User: What surface does this nanobody cover? The target is a Sulfolobaceae protein containing a tRNA intron endonuclease catalytic domain.

Target sequence: MAENNDIDKFIVINDLKQRGKKGRISGKYIYLESGNRKYIIKTINENNKVNIREIEDFVSFSSKIDKESVIAIVDKYGDVSYYFLSEIKLNKKGE

Starting nanobody: QVQLQESGGGLVQAGGSLRVSCAASGRLSDIKVTAWFRQAPGKEREFLAAMSRDGSTYYGDSVRGRFTISRDYAKNSVDLQLDGLRPEDTAVYYCAALMSRRYRSYGDDMFYWGQGTQVTVSS

A model of the two together, with the target as the first chain:
């Protein structure tokens, strides 16, 4: 289960390719340059239990870099949906 | 529906090589990604390599440079060449397929899995 994040990233890379976009896997995240914009993408598999700490780590890390933050969700059929963090309202204490 | 059958496992001495094959039958055109995993006793299943329909490949960090994924069009199989084998490579090797169309779900798992083939590397 925890080791499947590499294959989920490959699934997302292939989905991006089908959309005419070329992503690069680097560590935990996928990096994408498209037009004059730069993106950092965290992959989440719908079928896996998501640890809230992993989301917090991504938000914390991505807030420190000049890139648009995106969550890619791989559903149970291997289809990918993309969400900008600016479009996702996160209610956390102390924010 | 797709059926996957692994073959080519066995016992090999350290430093040796094996080729494991994943033969697929059924709706072959519906396979989006074919992947190889392994699972050693007491460990979580580990991703090794994957190949997409267009031939693109991706390798896990632990096996990069030692294992090679390829397609055999004559046999309709996706093979994994295992070189430089070490005792820690001992595991059951599994083939998995991600389907391009929504036919059926496998509970909480998006992959169709084969039964596995045992690879044992002696010191």
């Amino acid at each position: 289960m925890a080791e499947n994040n590499d294959i989920d990233k490959f699934i997302v890379i292939n989905d991006l390719k089908q959309r005419g976009k070329k992503g690069r896997i680097s560590g935990k995240y996928i990096y994408l340059e498209s037009g004059n914009r730069k993106y950092i993408i965290k992959t989440i598999n719908e079928n896996n239990k998501v640890n809230i700490r992993e989301i917090e780590d991504f938000v914390s890390f991505s807030s420190k870099i000049d890139k648009e933050s995106v969550i890619a969700i791989v559903d149970k059929y291997g289809d990918v949906s993309y969400y900008f963090l600016s479009e996702i309202k996160l209610n956390k204490k102390g924010e | 529906q797709v059926q996957l059958q692994e073959s080519g496992g066995g016992l090999v001495q350290a430093g040796g090589s094996l080729r494991v094959s994943c033969a697929a039958s059924g709706r072959l055109s519906d396979i989006k990604v074919t992947a190889w995993f392994r699972q050693a006793p007491g460990k979580e299943r580990e991703f090794l390599a994957a190949m997409s329909r267009d031939g693109s490949t991706y390798y896990g960090d632990s096996v990069r440079g030692r294992f090679t994924i390829s397609r055999d069009y004559a046999k309709n199989s996706v093979d994994l060449q295992l070189d430089g084998l070490r005792p820690e490579d001992t595991a059951v090797y599994y083939c998995a397929a991600l389907m391009s169309r929504r036919y059926r779900s496998y509970g909480d798992d998006m992959f169709y899995w084969g039964q596995g083939t045992q690879v044992t590397v002696s010191s």

Model: It covers a helix near the target's N-terminus and neighbouring strands and loops. The helix presents hydrophobic I7, F10 and I11, flanked by charged D6 and K17, while V74 through G78 form an adjoining patch. Numbering is sequential along each chain, with no antibody scheme. However believable they look, all the structures and binding effects here are computed, not measured.

User: Take the starting nanobody as the incumbent, the design to beat. What do S56->K and R104->E do to it?

Model: This variant is far less likely to bind, by the model. In CDR2, S56 hydrogen-bonds to target K17, whereas R104 in CDR3 has no stable contact. A lysine might repel K17, but the variant has no reliable pose, so the cause stays uncertain.

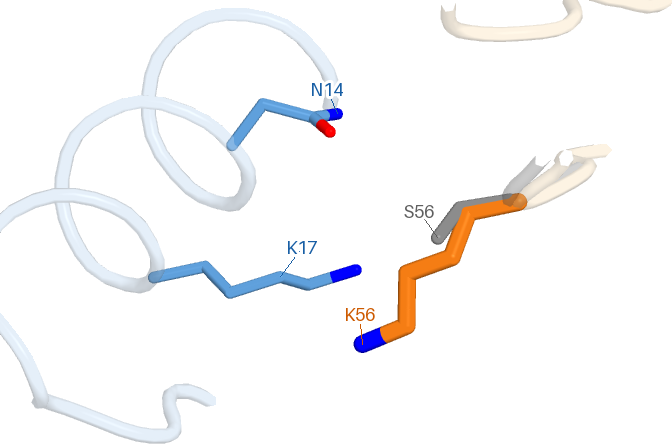
S56->K near target N14 and K17, with the variant laid onto the earlier pose, the old side chain gray, the new one orange and target residues blue. Only one of the repeated predictions is pictured each time, with dashes for its possible hydrogen bonds; the text goes by what most predictions agree on, which may be fewer bonds.

User: What about V33->I with S105->G?

Model: The modelled interface improves greatly, and this becomes the incumbent. In CDR1, V33 rests on target F10, and the larger isoleucine also reaches I11. Glycine gives up the serine's faint contact with target Y77. Fuller hydrophobic packing plausibly helps, though the two swaps share the credit.

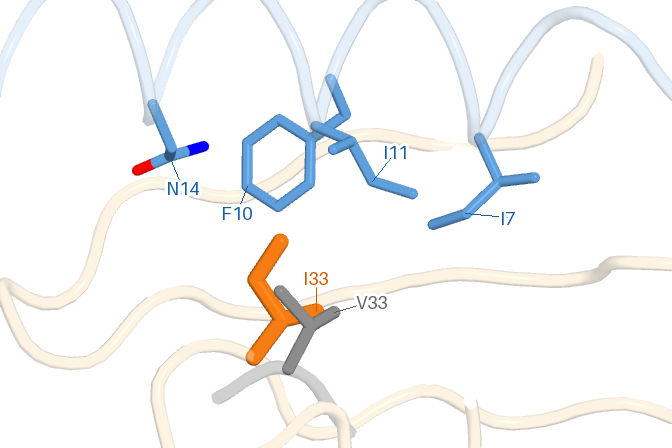
V33->I beside target I7, F10, I11 and N14.

User: And M110->F alone, in CDR3?

Model: It makes a much poorer predicted binder. M110 lies against target Y77 and G78 and forms a backbone-to-backbone hydrogen bond with K76. Phenylalanine adds packing on target I11, V74 and K76 but loses that bond. The loss may matter, though these contacts alone do not settle the cause.

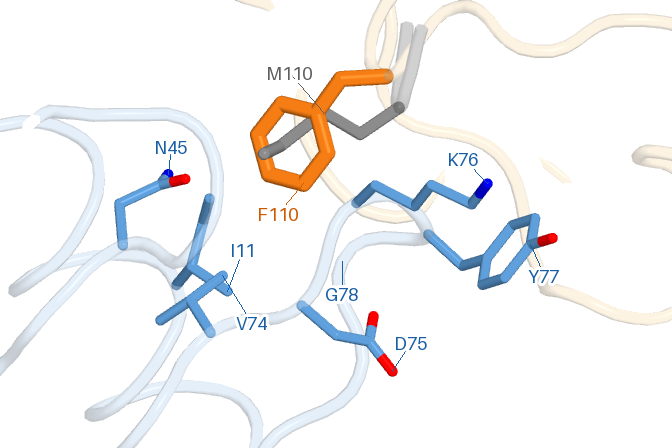
M110->F among target I11, V74, K76, Y77 and G78.

User: How do Y58->L and Y106->R fare?

Model: The modelled interface deteriorates. Y58 in CDR2 spans target D6, F10 and I25, while leucine misses I25. Arginine in CDR3 drops the tyrosine's light touch on target Y77. Shorter reach at 58 could be responsible, but neither swap is isolated.

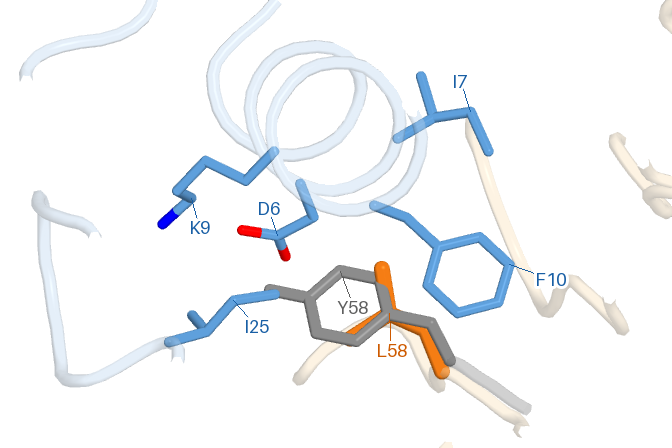
Y58->L near target D6, F10 and I25.

User: What happens with K32->W in CDR1?

Model: The variant is a better predicted binder and takes over as incumbent. Lysine only grazes target Q18 and G78, whereas tryptophan lies across I11, N14, D15 and Q18. Its broad ring probably helps by covering more of the helix. Elsewhere, binder Y58 gains a hydrogen bond to target D6, binder D61 no longer sits near that like charge, and binder S56 leaves target F10.

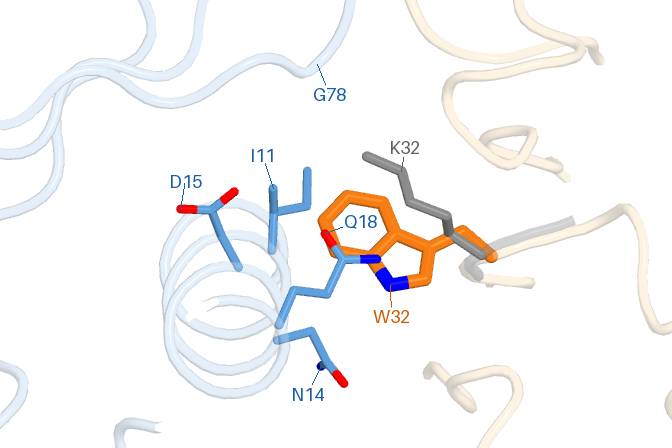
K32->W alongside target I11, N14, D15 and Q18.

User: Suppose Y58->V is paired with F111->Y.

Model: By the model, binding becomes far less likely. Valine keeps only target F10, losing I25 and both the packing and the hydrogen bond with D6. In CDR3, F111 sits against target I7, but tyrosine merely brushes I7 and I11. The pair appears to thin the hydrophobic cover in two places.

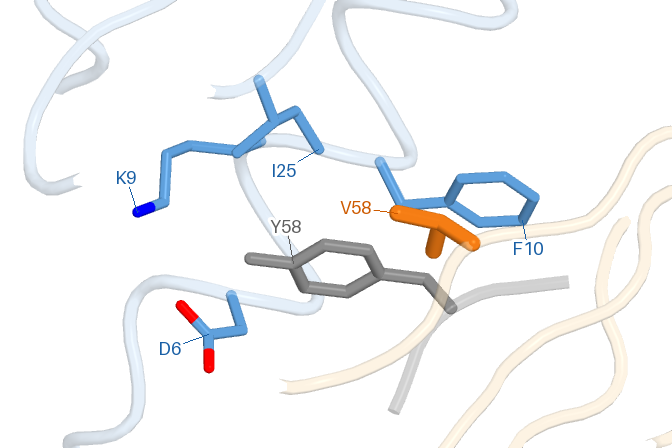
Y58->V near target D6, F10 and I25.

User: And Y58->M with D108->N?

Model: The modelled interface improves, making this the incumbent. Methionine loses the hydrogen bond to target D6 but still packs against D6, F10 and I25, suggesting that reach matters more than the hydroxyl. In CDR3, D108 skims target N47, and asparagine skims N47 and K76. Either methionine's flexible fit or the removal of a negative charge could contribute.

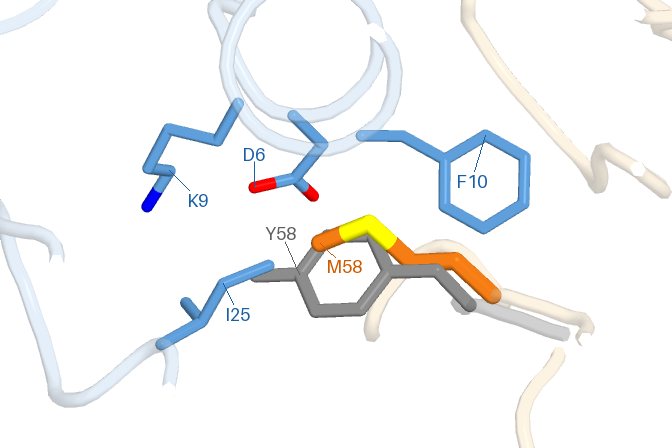
Y58->M beside target D6, F10 and I25.

User: What comes of S56->A and R101->F?

Model: Together they give a poorer predicted binder. S56 now hydrogen-bonds to target N14 and K17; alanine lacks the hydroxyl and leans on F10 instead. R101 in CDR3 forms salt bridges with target D15 and D79, while phenylalanine scarcely meets D79. Both swaps leave polar target groups without these partners, a likely cost.

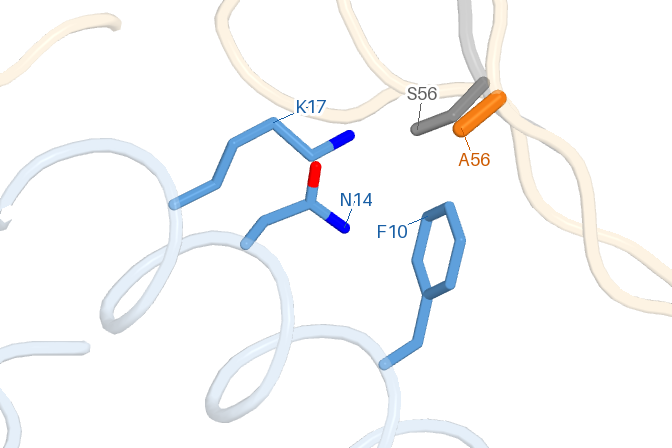
S56->A near target F10, N14 and K17.

User: How about S56->F with M110->Q?

Model: The modelled interface deteriorates sharply. Phenylalanine trades the serine's hydrogen bonds for packing on target K17, and binder D54 loses its salt bridge to that lysine. Glutamine keeps the backbone bond to target K76, packs against it, and hydrogen-bonds to N45 and the D75 backbone. However, it abandons I11, V74, Y77 and G78, all covered by methionine in this incumbent. The new bonds seem inadequate compensation, even with binder R104 gaining target Y77 and binder F111 gaining target I11.

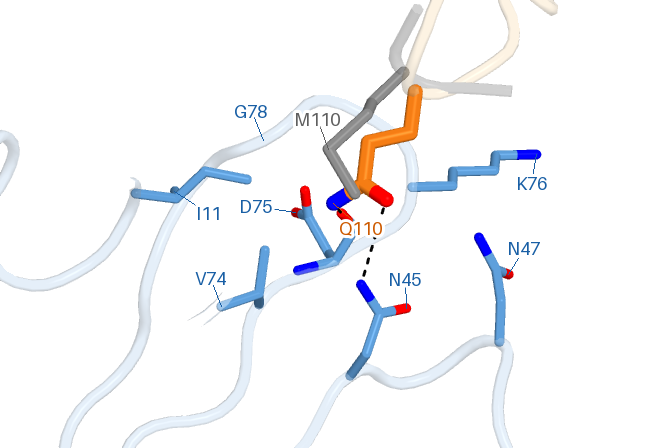
M110->Q among target I11, N45, V74, D75, K76 and G78.

User: What if M110->F and F111->Y come together?

Model: The variant is about as likely to bind, by the model, and the incumbent stays. F110 retains target I11, Y77 and G78 but loses V74 and the K76 backbone bond, while Y111 loosens the contact with I7. Binder I33 picks up target N14, and binder L98 gains target I7 while losing G78. M110->F alone carries a heavy predicted cost in the earlier design, so its effect seems to depend on context; the contacts do not show why.

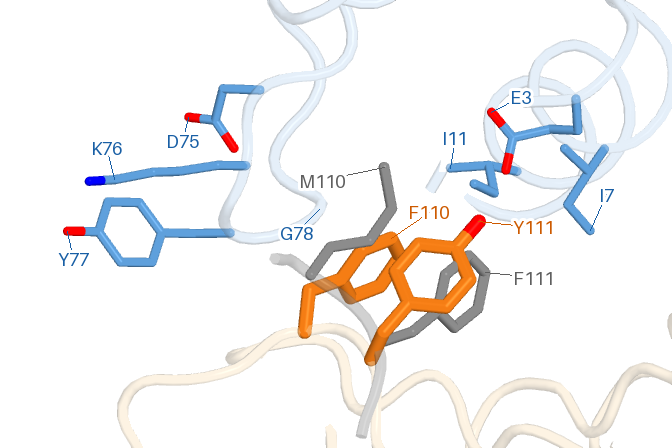
M110->F and F111->Y near target I7, I11, K76, Y77 and G78.

User: What is the result of D54->E and R101->L?

Model: A far poorer predicted binder results. D54 in CDR2 forms a salt bridge with target K17, which the longer glutamate hardly reaches despite its identical charge. Leucine forfeits the arginine's bridges to target D15 and D79, keeping only a trace of contact with D79. Losing both sets of charge pairs probably explains the drop.

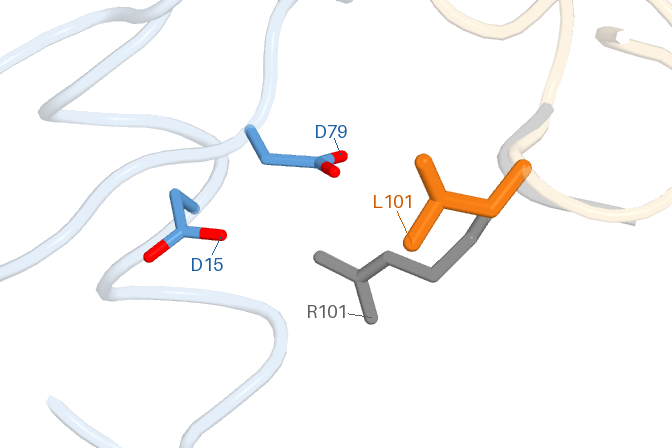
R101->L near target D15 and D79.

User: And W32->R with R104->Y?

Model: The model makes this variant less likely to bind. R32 gives up the tryptophan's spread across the helix for a hydrogen bond to the target's G78 backbone and a salt bridge with D79. Meanwhile, Y104 exchanges the arginine's own D79 bridge for packing on target Y77. Binder L98 and M110 lose target G78 and V74, respectively. With one bridge simply replacing another, the lost packing may be decisive.

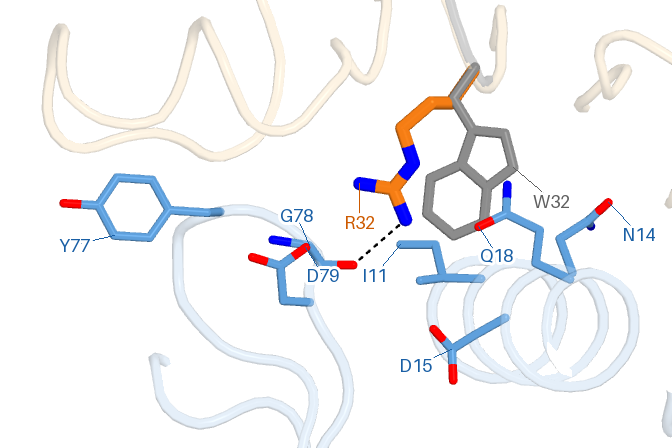
W32->R among target I11, N14, D15, Q18, G78 and D79.

User: What about S52->L and Y106->S?

Model: The modelled interface deteriorates badly, leaving no trustworthy pose. In the incumbent, S52 of CDR2 nestles against target F10 and hydrogen-bonds to N14, while Y106 rests on target Y77. Leucine may crowd the first site and serine may be too small for the second, but that is inference from the incumbent alone.

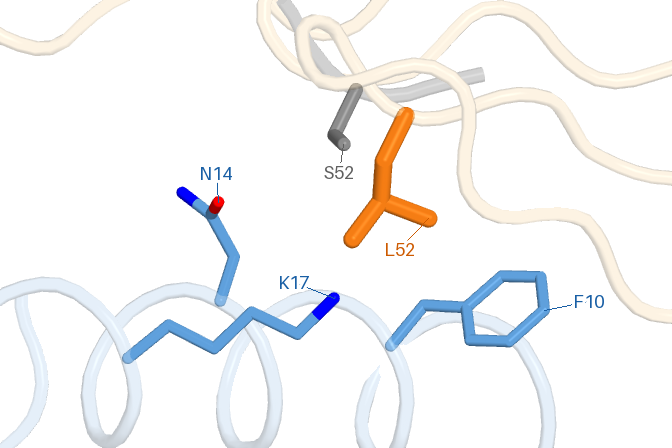
S52->L near target F10, N14 and K17.

User: How does W32->H with Y106->I compare?

Model: It is a much poorer predicted binder. Histidine contacts and hydrogen-bonds to target Q18 but leaves I11, N14 and D15. Isoleucine does not maintain the tyrosine's contact with target Y77, and binder L98 slips off target G78. Smaller side chains apparently cover too little of these surfaces.

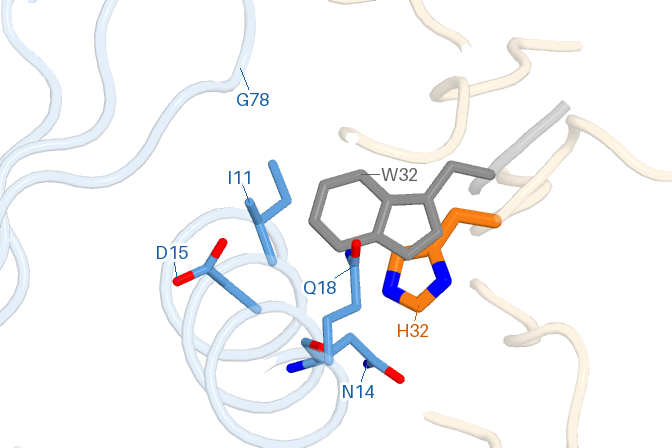
W32->H beside target I11, N14, D15 and Q18.

User: And M110->R plus F111->A?

Model: Binding is far less likely, by the model. Arginine lies against target K76 and Y77 but loses I11, V74, G78 and the backbone bond. Alanine lets go of target I7 altogether. A charged group and a lone methyl are probably poor replacements on this largely hydrophobic patch.

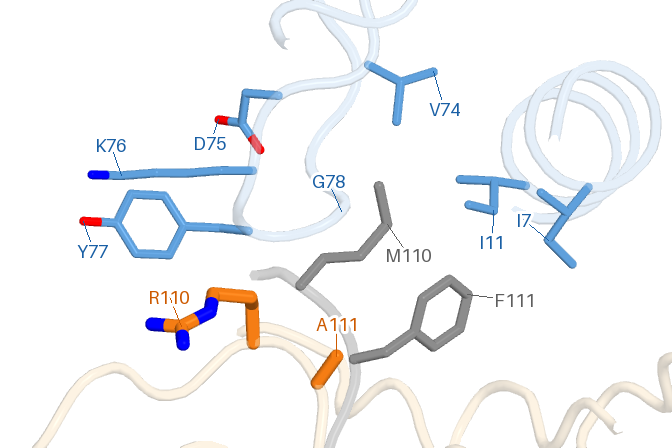
M110->R and F111->A near target I7, I11, V74, K76, Y77 and G78.

User: What does G107->F do in CDR3?

Model: The modelled interface deteriorates severely. Glycine lightly touches target K76 and Y77, phenylalanine finds no lasting contact, and binder M110 loses target V74. These small changes explain little. The loop may need glycine's lack of bulk or its backbone freedom.

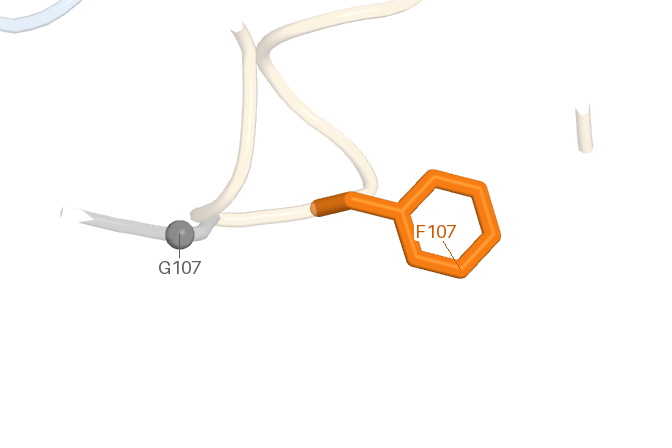
G107->F with the old binder laid onto the new pose and no target residue close enough to be drawn.

User: Which design comes out best, and what does this target want?

Model: The incumbent carrying K32->W, V33->I, Y58->M, S105->G and D108->N is best. It is a far better predicted binder than the start, with a confidently modelled interface.

Final sequence: QVQLQESGGGLVQAGGSLRVSCAASGRLSDIWITAWFRQAPGKEREFLAAMSRDGSTMYGDSVRGRFTISRDYAKNSVDLQLDGLRPEDTAVYYCAALMSRRYRGYGNDMFYWGQGTQVTVSS

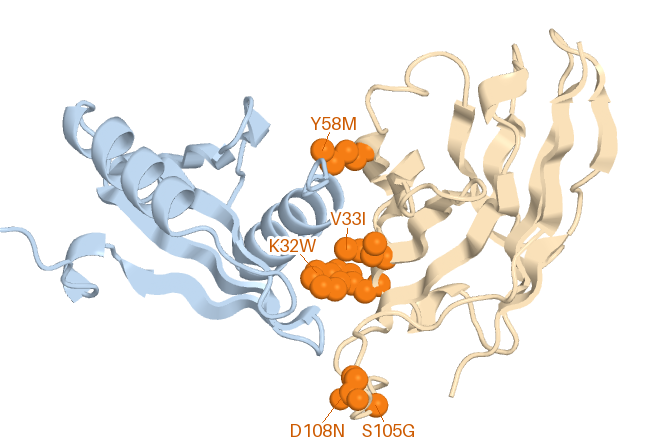
The whole final complex, with the target pale blue, the binder pale orange and side chains that differ from the start as orange spheres.

The predictions favor broad hydrophobic cover of target I7, F10 and I11. On the binder, that means a large aromatic at 32, the only swap shown to help by itself, supported by I33, F47, A50, L98 and F111. Position 58 suits a side chain that reaches target I25, and methionine at 110 links the helix to the target's V74 through G78 patch, with binder Y106 against target Y77.

Around this core, they favor small hydroxyl-bearing side chains at binder 52 and 56 for target N14 and K17, aspartate at 54 for K17, and arginines at 101 and 104 for the acidic D15 and D79 site. They argue against bulk at binder 52, 56 and 107, shrinking 32, 106 or 111, short branched residues at 58, polar or charged residues at 110, and broken salt bridges. Most of these cautions come from paired swaps, so each is tentative on its own.